Substitutions in a nanobody designed against dynein light chain

The target is a eukaryotic dynein light chain: MSKPVEHKVVIKSVDMADEMQTDCIDVITSAVEKFSVEKDMAASIKREFDKKYQPTWHCIVGKRFGSYVTHETRHFIYMYIDEYAVLLFKSG

The starting nanobody, numbered sequentially along its chain, is: QVQLQESGGGLVQPGGSLRLSCAASGSNLGISTFGWYRQPPGKQREWVATISSSGGTRYADSVKGRFAISRDNAKNTVYLQMNDLKPEDTAVYYCNALADGELSWGQGTQVTVSS

Co-folded model of the target and the binder:
């Protein structure tokens, strides 16, 4: 009877197939809904992507951070969900 | 910001069909991905189908072979053709759209499959 929670999602930078982008949004949304600590969100996201898209993924969740990373082609997304910035990429 | 409006829901008997529509409006729409999701009674919203700007489609296992997603880029509209409907397909159906990096959701349309 309750409506689903609506989150504000904005992709800031992406090098990723459309299908994978959709999976990112769904997985990241679930993590933010389930956990309250950024480290737990990042761990959950990283582990789900390692399972579905093979290791090795890295994930950072925070409200304010700089980053500079090298990633495998077509395996990078940087997005906001509500107050969180989420960096997710494959390298290694 | 893109606004989305679903239509086409209703009451249908098992084995029946419905066609859902979701019209996008707003300024200068470049929608890369449309998706359909559903929320069954008492359950979390679940993914149903996605269609990319190139026309590539993906479906949840539970609807493969029964549902077909399509889009009309000129009308900025996505469709979900639902065939061979089952009681477990009962849910509020939501569309979403990713445009210019921003995700937008519709308000939902009720589909009820009951004899």
């Amino acid at each position: 009877m309750s409506k689903p929670v609506e989150h504000k999602v904005v992709i800031k930078s992406v090098d990723m197939a459309d299908e994978m982008q959709t999976d990112c949004i769904d997985v990241i949304t679930s993590a933010v809904e389930k956990f309250s600590v950024e480290k737990d969100m990042a761990a959950s996201i990283k582990r789900e992507f390692d399972k579905k898209y093979q290791p090795t993924w890295h994930c950072i969740v925070g409200k304010r951070f700089g980053s500079y990373v090298t990633h495998e082609t077509r395996h990078f997304i940087y997005m906001y969900i509500d107050e969180y910035a989420v960096l997710l990429f494959k390298s290694g | 910001q893109v606004q989305l409006q679903e239509s086409g829901g209703g009451l249908v008997q098992p084995g029946g069909s419905l066609r859902l529509s979701c019209a996008a409006s707003g300024s200068n729409l470049g929608i890369s991905t449309f998706g359909w999701y559903r929320q069954p009674p008492g359950k979390q919203r679940e993914w149903v189908a996605t269609i990319s700007s190139s026309g590539g489609t993906r479906y949840a296992d539970s609807v493969k072979g029964r549902f077909a997603i399509s889009r009309d880029n000129a009308k900025n509209t996505v469709y979900l053709q639902m065939n061979d409907l089952k009681p477990e397909d009962t849910a509020v159906y939501y569309c979403n759209a990713l445009a210019d990096g921003e995700l937008s959701w519709g308000q939902g349309t009720q589909v009820t499959v009951s004899s």

All structures and binding changes here are computed predictions, not measurements.

In the first trial, p.Ser53Thr is predicted to make the binder inferior to the parent sequence, meaning the best design so far. The binder's Ser53, in CDR2, only grazes target Asp18, yet with threonine the nanobody has no reliable placement. So faint a contact does not explain the loss.

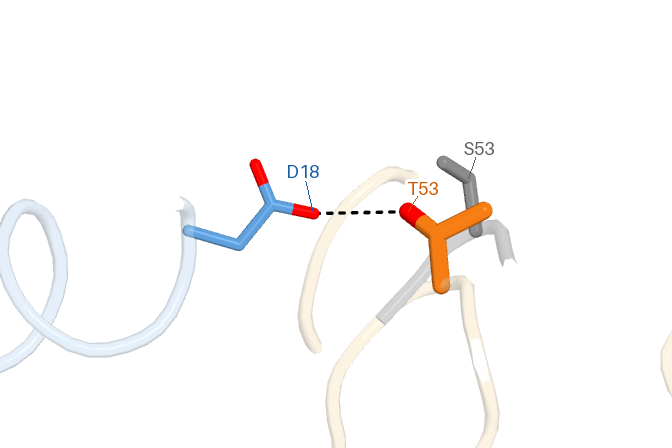
Binder p.Ser53Thr near target Asp18, with the old side chain gray, the new one orange and the target's residues blue. In every panel, a dashed line is a polar contact in that particular model; the text follows the consensus of the predictions, so the two can differ.

Put simply, p.Gly101Asn is expected to leave the binder sticking about as tightly as before. This CDR3 position keeps its backbone hydrogen bond to target Ile11, and asparagine adds contact with that residue to no evident benefit. The substitution is not kept.

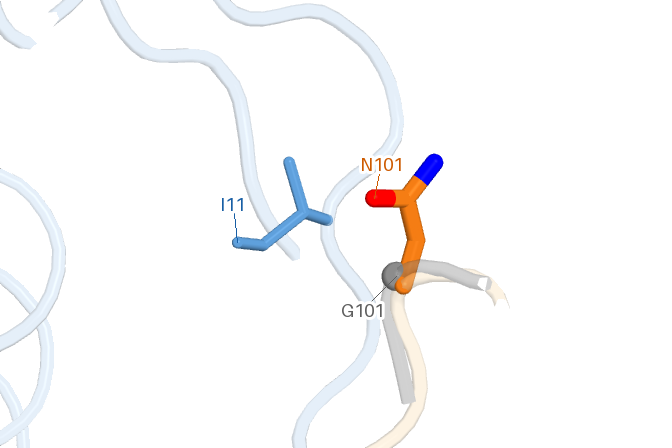
Binder p.Gly101Asn beside target Ile11.

Predicted affinity following p.Leu103Ala turns out much lower. Leu103 in CDR3 pairs its backbone with target Val9 and also rests against it, while the alanine variant finds no dependable binding mode. Alanine could make the same backbone bond, so the likely cause is lost hydrophobic bulk.

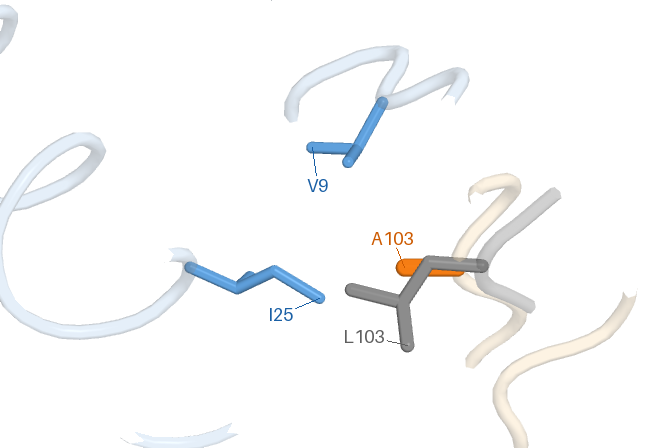
Binder p.Leu103Ala overlaid on the parent's pose, with target Val9 and Ile25.

With p.Ser53Lys/p.Glu102Phe applied, modelled binding is roughly maintained, and the parent sequence stays. The binder's Lys53 makes no lasting target contact, and Phe102 in CDR3 lies against target Val10 as glutamate did. A more hydrophobic partner for that valine brings no apparent gain in this pairing.

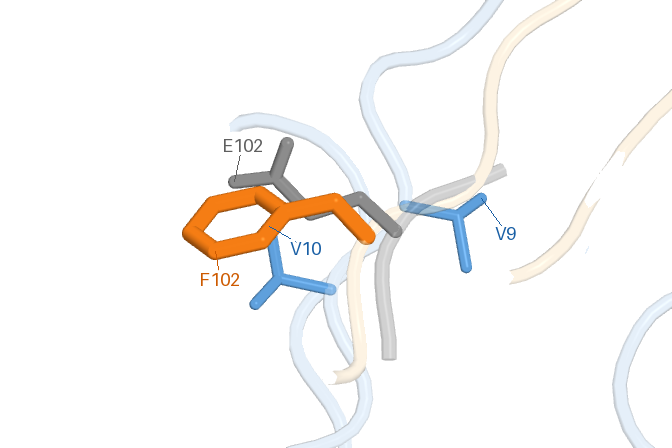
Binder p.Glu102Phe with target Val9 and Val10.

For predicted binding, p.Ser52Lys is strongly detrimental. Ser52 in CDR2 sits against target Asp18, and with lysine the complex becomes uncertain. A positive charge beside an aspartate looks attractive, but the long side chain may not fit where serine does.

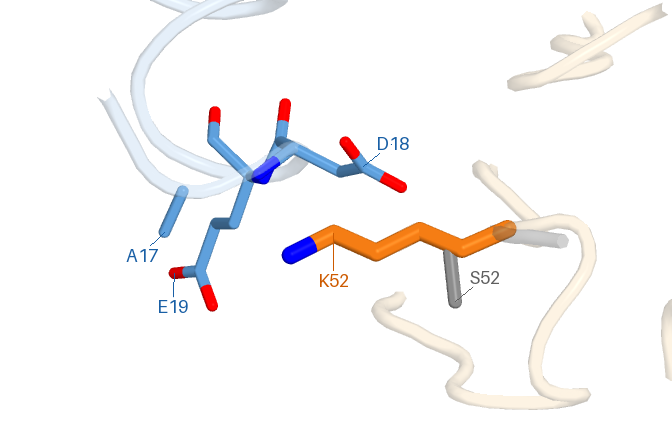
Binder p.Ser52Lys overlaid on the parent's pose, with target Ala17, Asp18 and Glu19.

The next trial, p.Ser32Tyr, sends computed binding sharply downward. Ser32 in CDR1 hardly reaches target Asp18, and the tyrosine variant cannot be placed reliably. The contacts offer little explanation, though a large ring might disturb the loop.

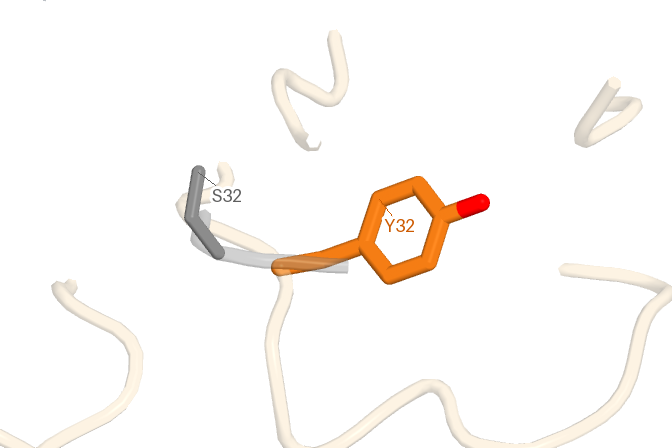
Binder p.Ser32Tyr, with no target residue near enough to draw.

In terms of predicted binding, p.Thr33Lys/p.Gly101Ile makes the binder far inferior to the parent sequence. Thr33 in CDR1 brushes target Asp18 and Thr22, while binder Gly101 bonds to the backbone of target Ile11. No convincing complex survives the pair, and either substitution could be responsible.

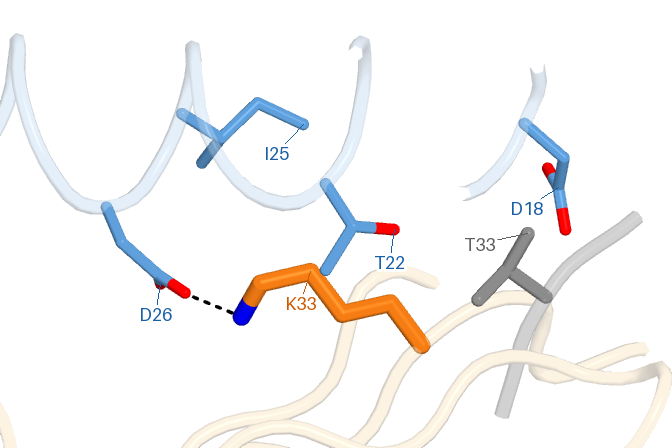
Binder p.Thr33Lys with target Asp18, Thr22, Ile25 and Asp26.

The pair p.Thr33His/p.Ser53Asn is expected to make the binder stick much less tightly. Both original residues lightly touch the target helix at Asp18, and their larger polar replacements leave the binding mode unresolved. Their separate effects are unknown.

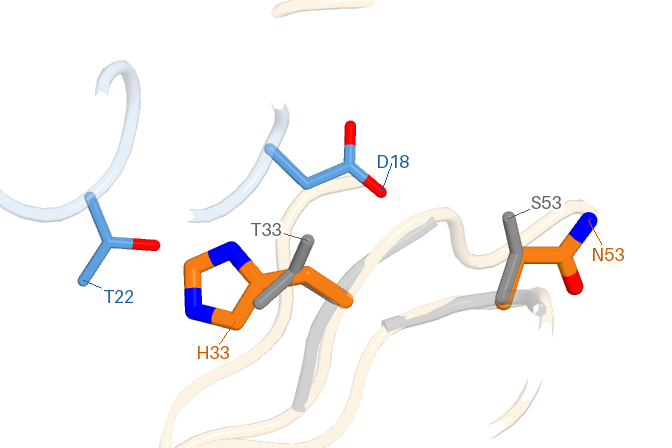
Binder p.Thr33His/p.Ser53Asn overlaid on the parent's pose, with target Asp18 and Thr22.

Computed affinity following p.Leu98Glu comes out far lower. Leu98 in CDR3 nestles against target Ile11 and Ile25, whereas the glutamate variant has no trustworthy placement. Burying a charge against these hydrophobic side chains is probably too costly.

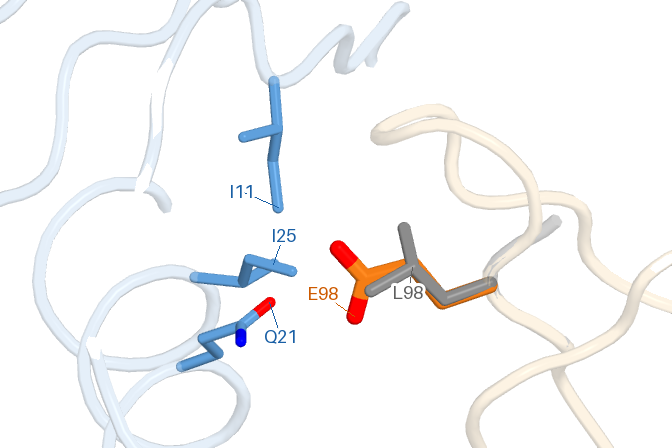
Binder p.Leu98Glu overlaid on the parent's pose, with target Ile11, Gln21 and Ile25.

With p.Ser52Arg applied, predicted binding is greatly reduced. The serine's contact with target Asp18 again gives way to an uncertain complex. Arginine and lysine behaving alike suggests that space here matters more than complementary charge.

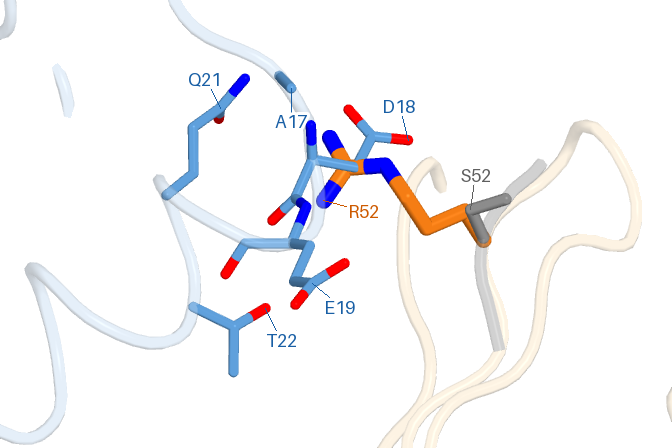
Binder p.Ser52Arg overlaid on the parent's pose, with target Ala17, Asp18, Glu19, Gln21 and Thr22.

For modelled binding, p.Ser53Gly/p.Arg58Ser is about neutral, so the starting design remains the parent sequence. In CDR2, Gly53 still skims target Asp18 and Ser58 still meets target Glu19. Removing arginine costs a salt bridge to target Asp23 but also takes a positive charge away from target Lys52, and these effects may cancel.

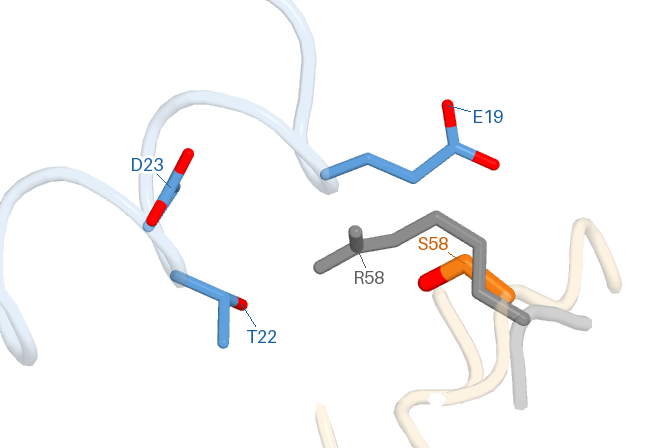
Binder p.Arg58Ser with target Glu19, Thr22 and Asp23.

The substitution p.Thr33Trp moves predicted binding upward and enters the parent sequence. Where threonine scarcely reached the target helix, tryptophan lies across its Asp18, Thr22 and Ile25 and hydrogen bonds to its Gln21. The broad ring apparently fills unused space. That seems to outweigh two losses: the salt bridge from binder Arg58 to target Asp23, and the contact of binder Leu98 with target Ile25.

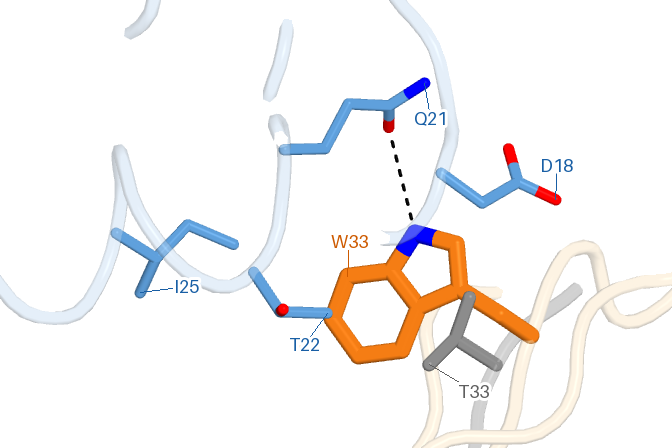
Binder p.Thr33Trp with target Asp18, Gln21, Thr22 and Ile25.

In terms of computed binding, p.Ile31Val/p.Trp33Thr makes the binder inferior to this new parent sequence. CDR1 position 31 has no stable target contact with either residue. Restoring threonine recovers the two contacts just lost but surrenders tryptophan's hold on the helix. Given the previous trial, the reversal is the likelier cause, and Trp33 stays.

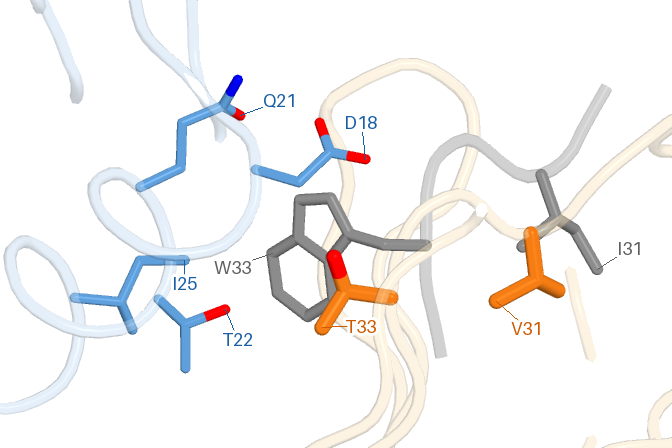
Binder p.Ile31Val/p.Trp33Thr with target Asp18, Gln21, Thr22 and Ile25.

Put simply, p.Leu103Phe is predicted to make the binder hold on far less tightly. Leucine's backbone bond and packing with target Val9 give way to a poorly defined complex. Since alanine also fares badly, this site seems to need a particular size and shape, beyond hydrophobicity alone.

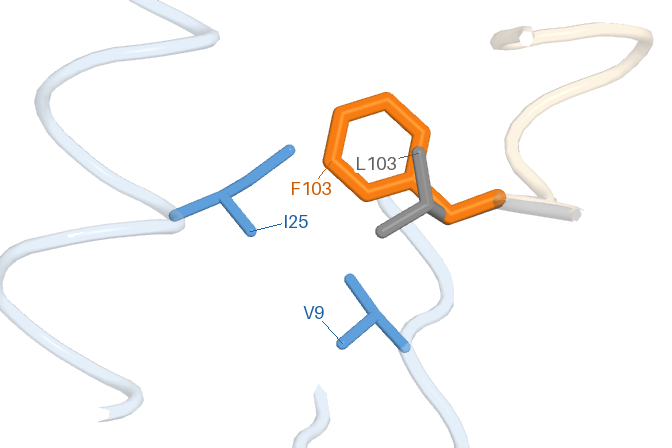
Binder p.Leu103Phe overlaid on the parent's pose, with target Val9 and Ile25.

Modelled affinity following p.Arg58His turns out higher, and histidine is carried forward. In this parent sequence arginine, already without its salt bridge, merely leans on target Glu19. Histidine keeps that contact and adds a hydrogen bond to it, while binder Trp33 gains packing against target Gln21. Either may contribute.

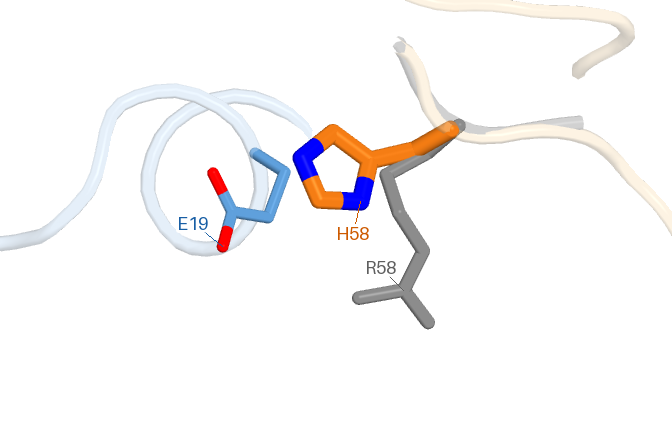
Binder p.Arg58His beside target Glu19.

With p.Ser53Asn/p.His58Tyr applied, binding is expected to be severely reduced, and neither is kept. In the parent sequence, binder Ser53 now hydrogen bonds to target Asp18 through both backbone and side chain, and binder His58 bonds to target Glu19. The variant has no reliable placement, perhaps because it disrupts these polar contacts, though the blame cannot be divided.

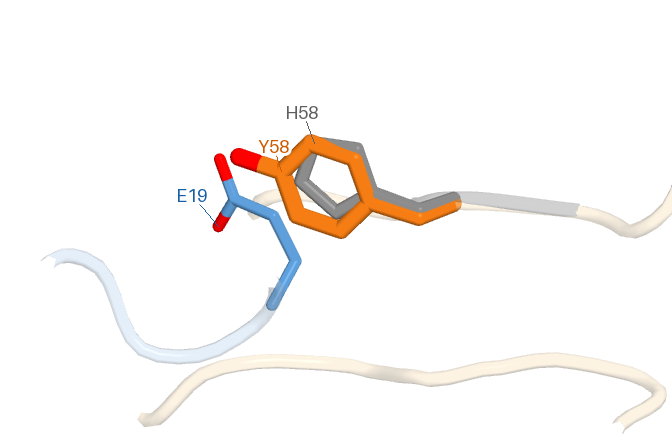
Binder p.His58Tyr overlaid on the parent's pose, with target Glu19.

For predicted binding, p.Ser52Thr/p.Gly101Asn is beneficial, and both are kept. Binder Thr52 stays against target Asp18, while Asn101 retains the backbone bond to target Ile11 and adds packing there. Binder Glu102 regains a lapsed contact with target Val10, although His58 loses its hydrogen bond to target Glu19. Asn101 alone was neutral in an earlier parent sequence and Thr52 is untested alone, so neither can take sole credit.

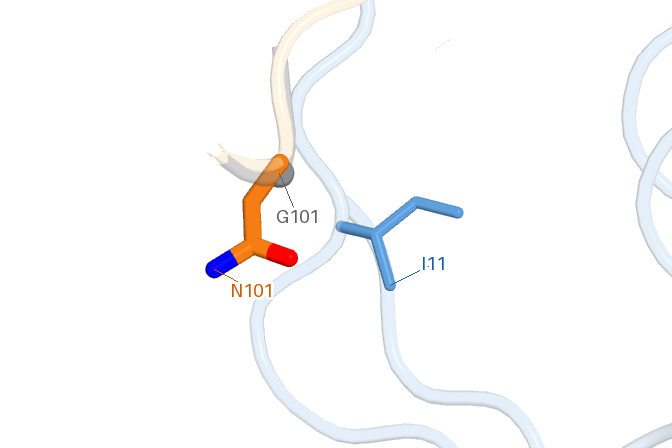
Binder p.Gly101Asn next to target Ile11.

The best design overall carries p.Thr33Trp/p.Ser52Thr/p.Arg58His/p.Gly101Asn and is predicted to bind far better than the start, with a confidently modelled interface: QVQLQESGGGLVQPGGSLRLSCAASGSNLGISWFGWYRQPPGKQREWVATITSSGGTHYADSVKGRFAISRDNAKNTVYLQMNDLKPEDTAVYYCNALADNELSWGQGTQVTVSS

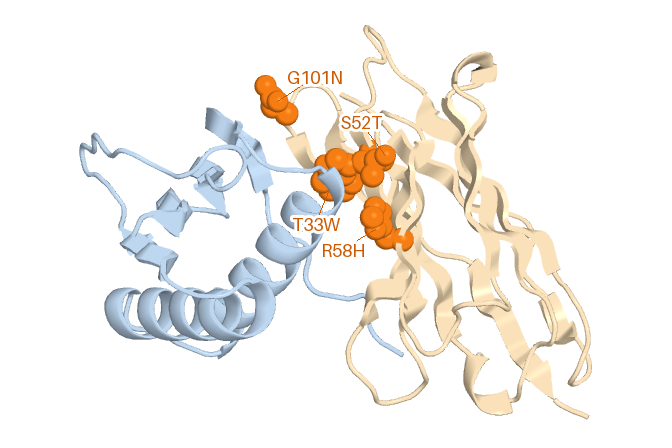
The final complex, with the target pale blue, the binder pale orange and side chains that differ from the start as orange spheres.

The predictions favor a binder that engages both a strand and a helix of this target. Along the strand, binder positions 101 and 103 pair their backbones with target Ile11 and Val9. Leucine is preferred at 103 over alanine or phenylalanine, and at 98 over glutamate. Position 101 accepts glycine or asparagine, and 102 appears to tolerate glutamate or phenylalanine against target Val10.

On the helix, they favor tryptophan at binder position 33, a small hydroxyl side chain at 52 and serine at 53 beside target Asp18, and histidine at 58 against target Glu19. The binder's framework, never varied, completes the interface: Tyr37 bonds to target Asp26, Trp105 meets target Glu6, and Gln39, Arg45 and Tyr94 gather around target Pro4.

They disfavor long positive side chains at binder position 52, despite the acidic surface nearby, as well as tyrosine at 32 and threonine at 53. Lysine or histidine at 33, asparagine at 53, tyrosine at 58 and isoleucine at 101 are suspect too, but were tried only in pairs.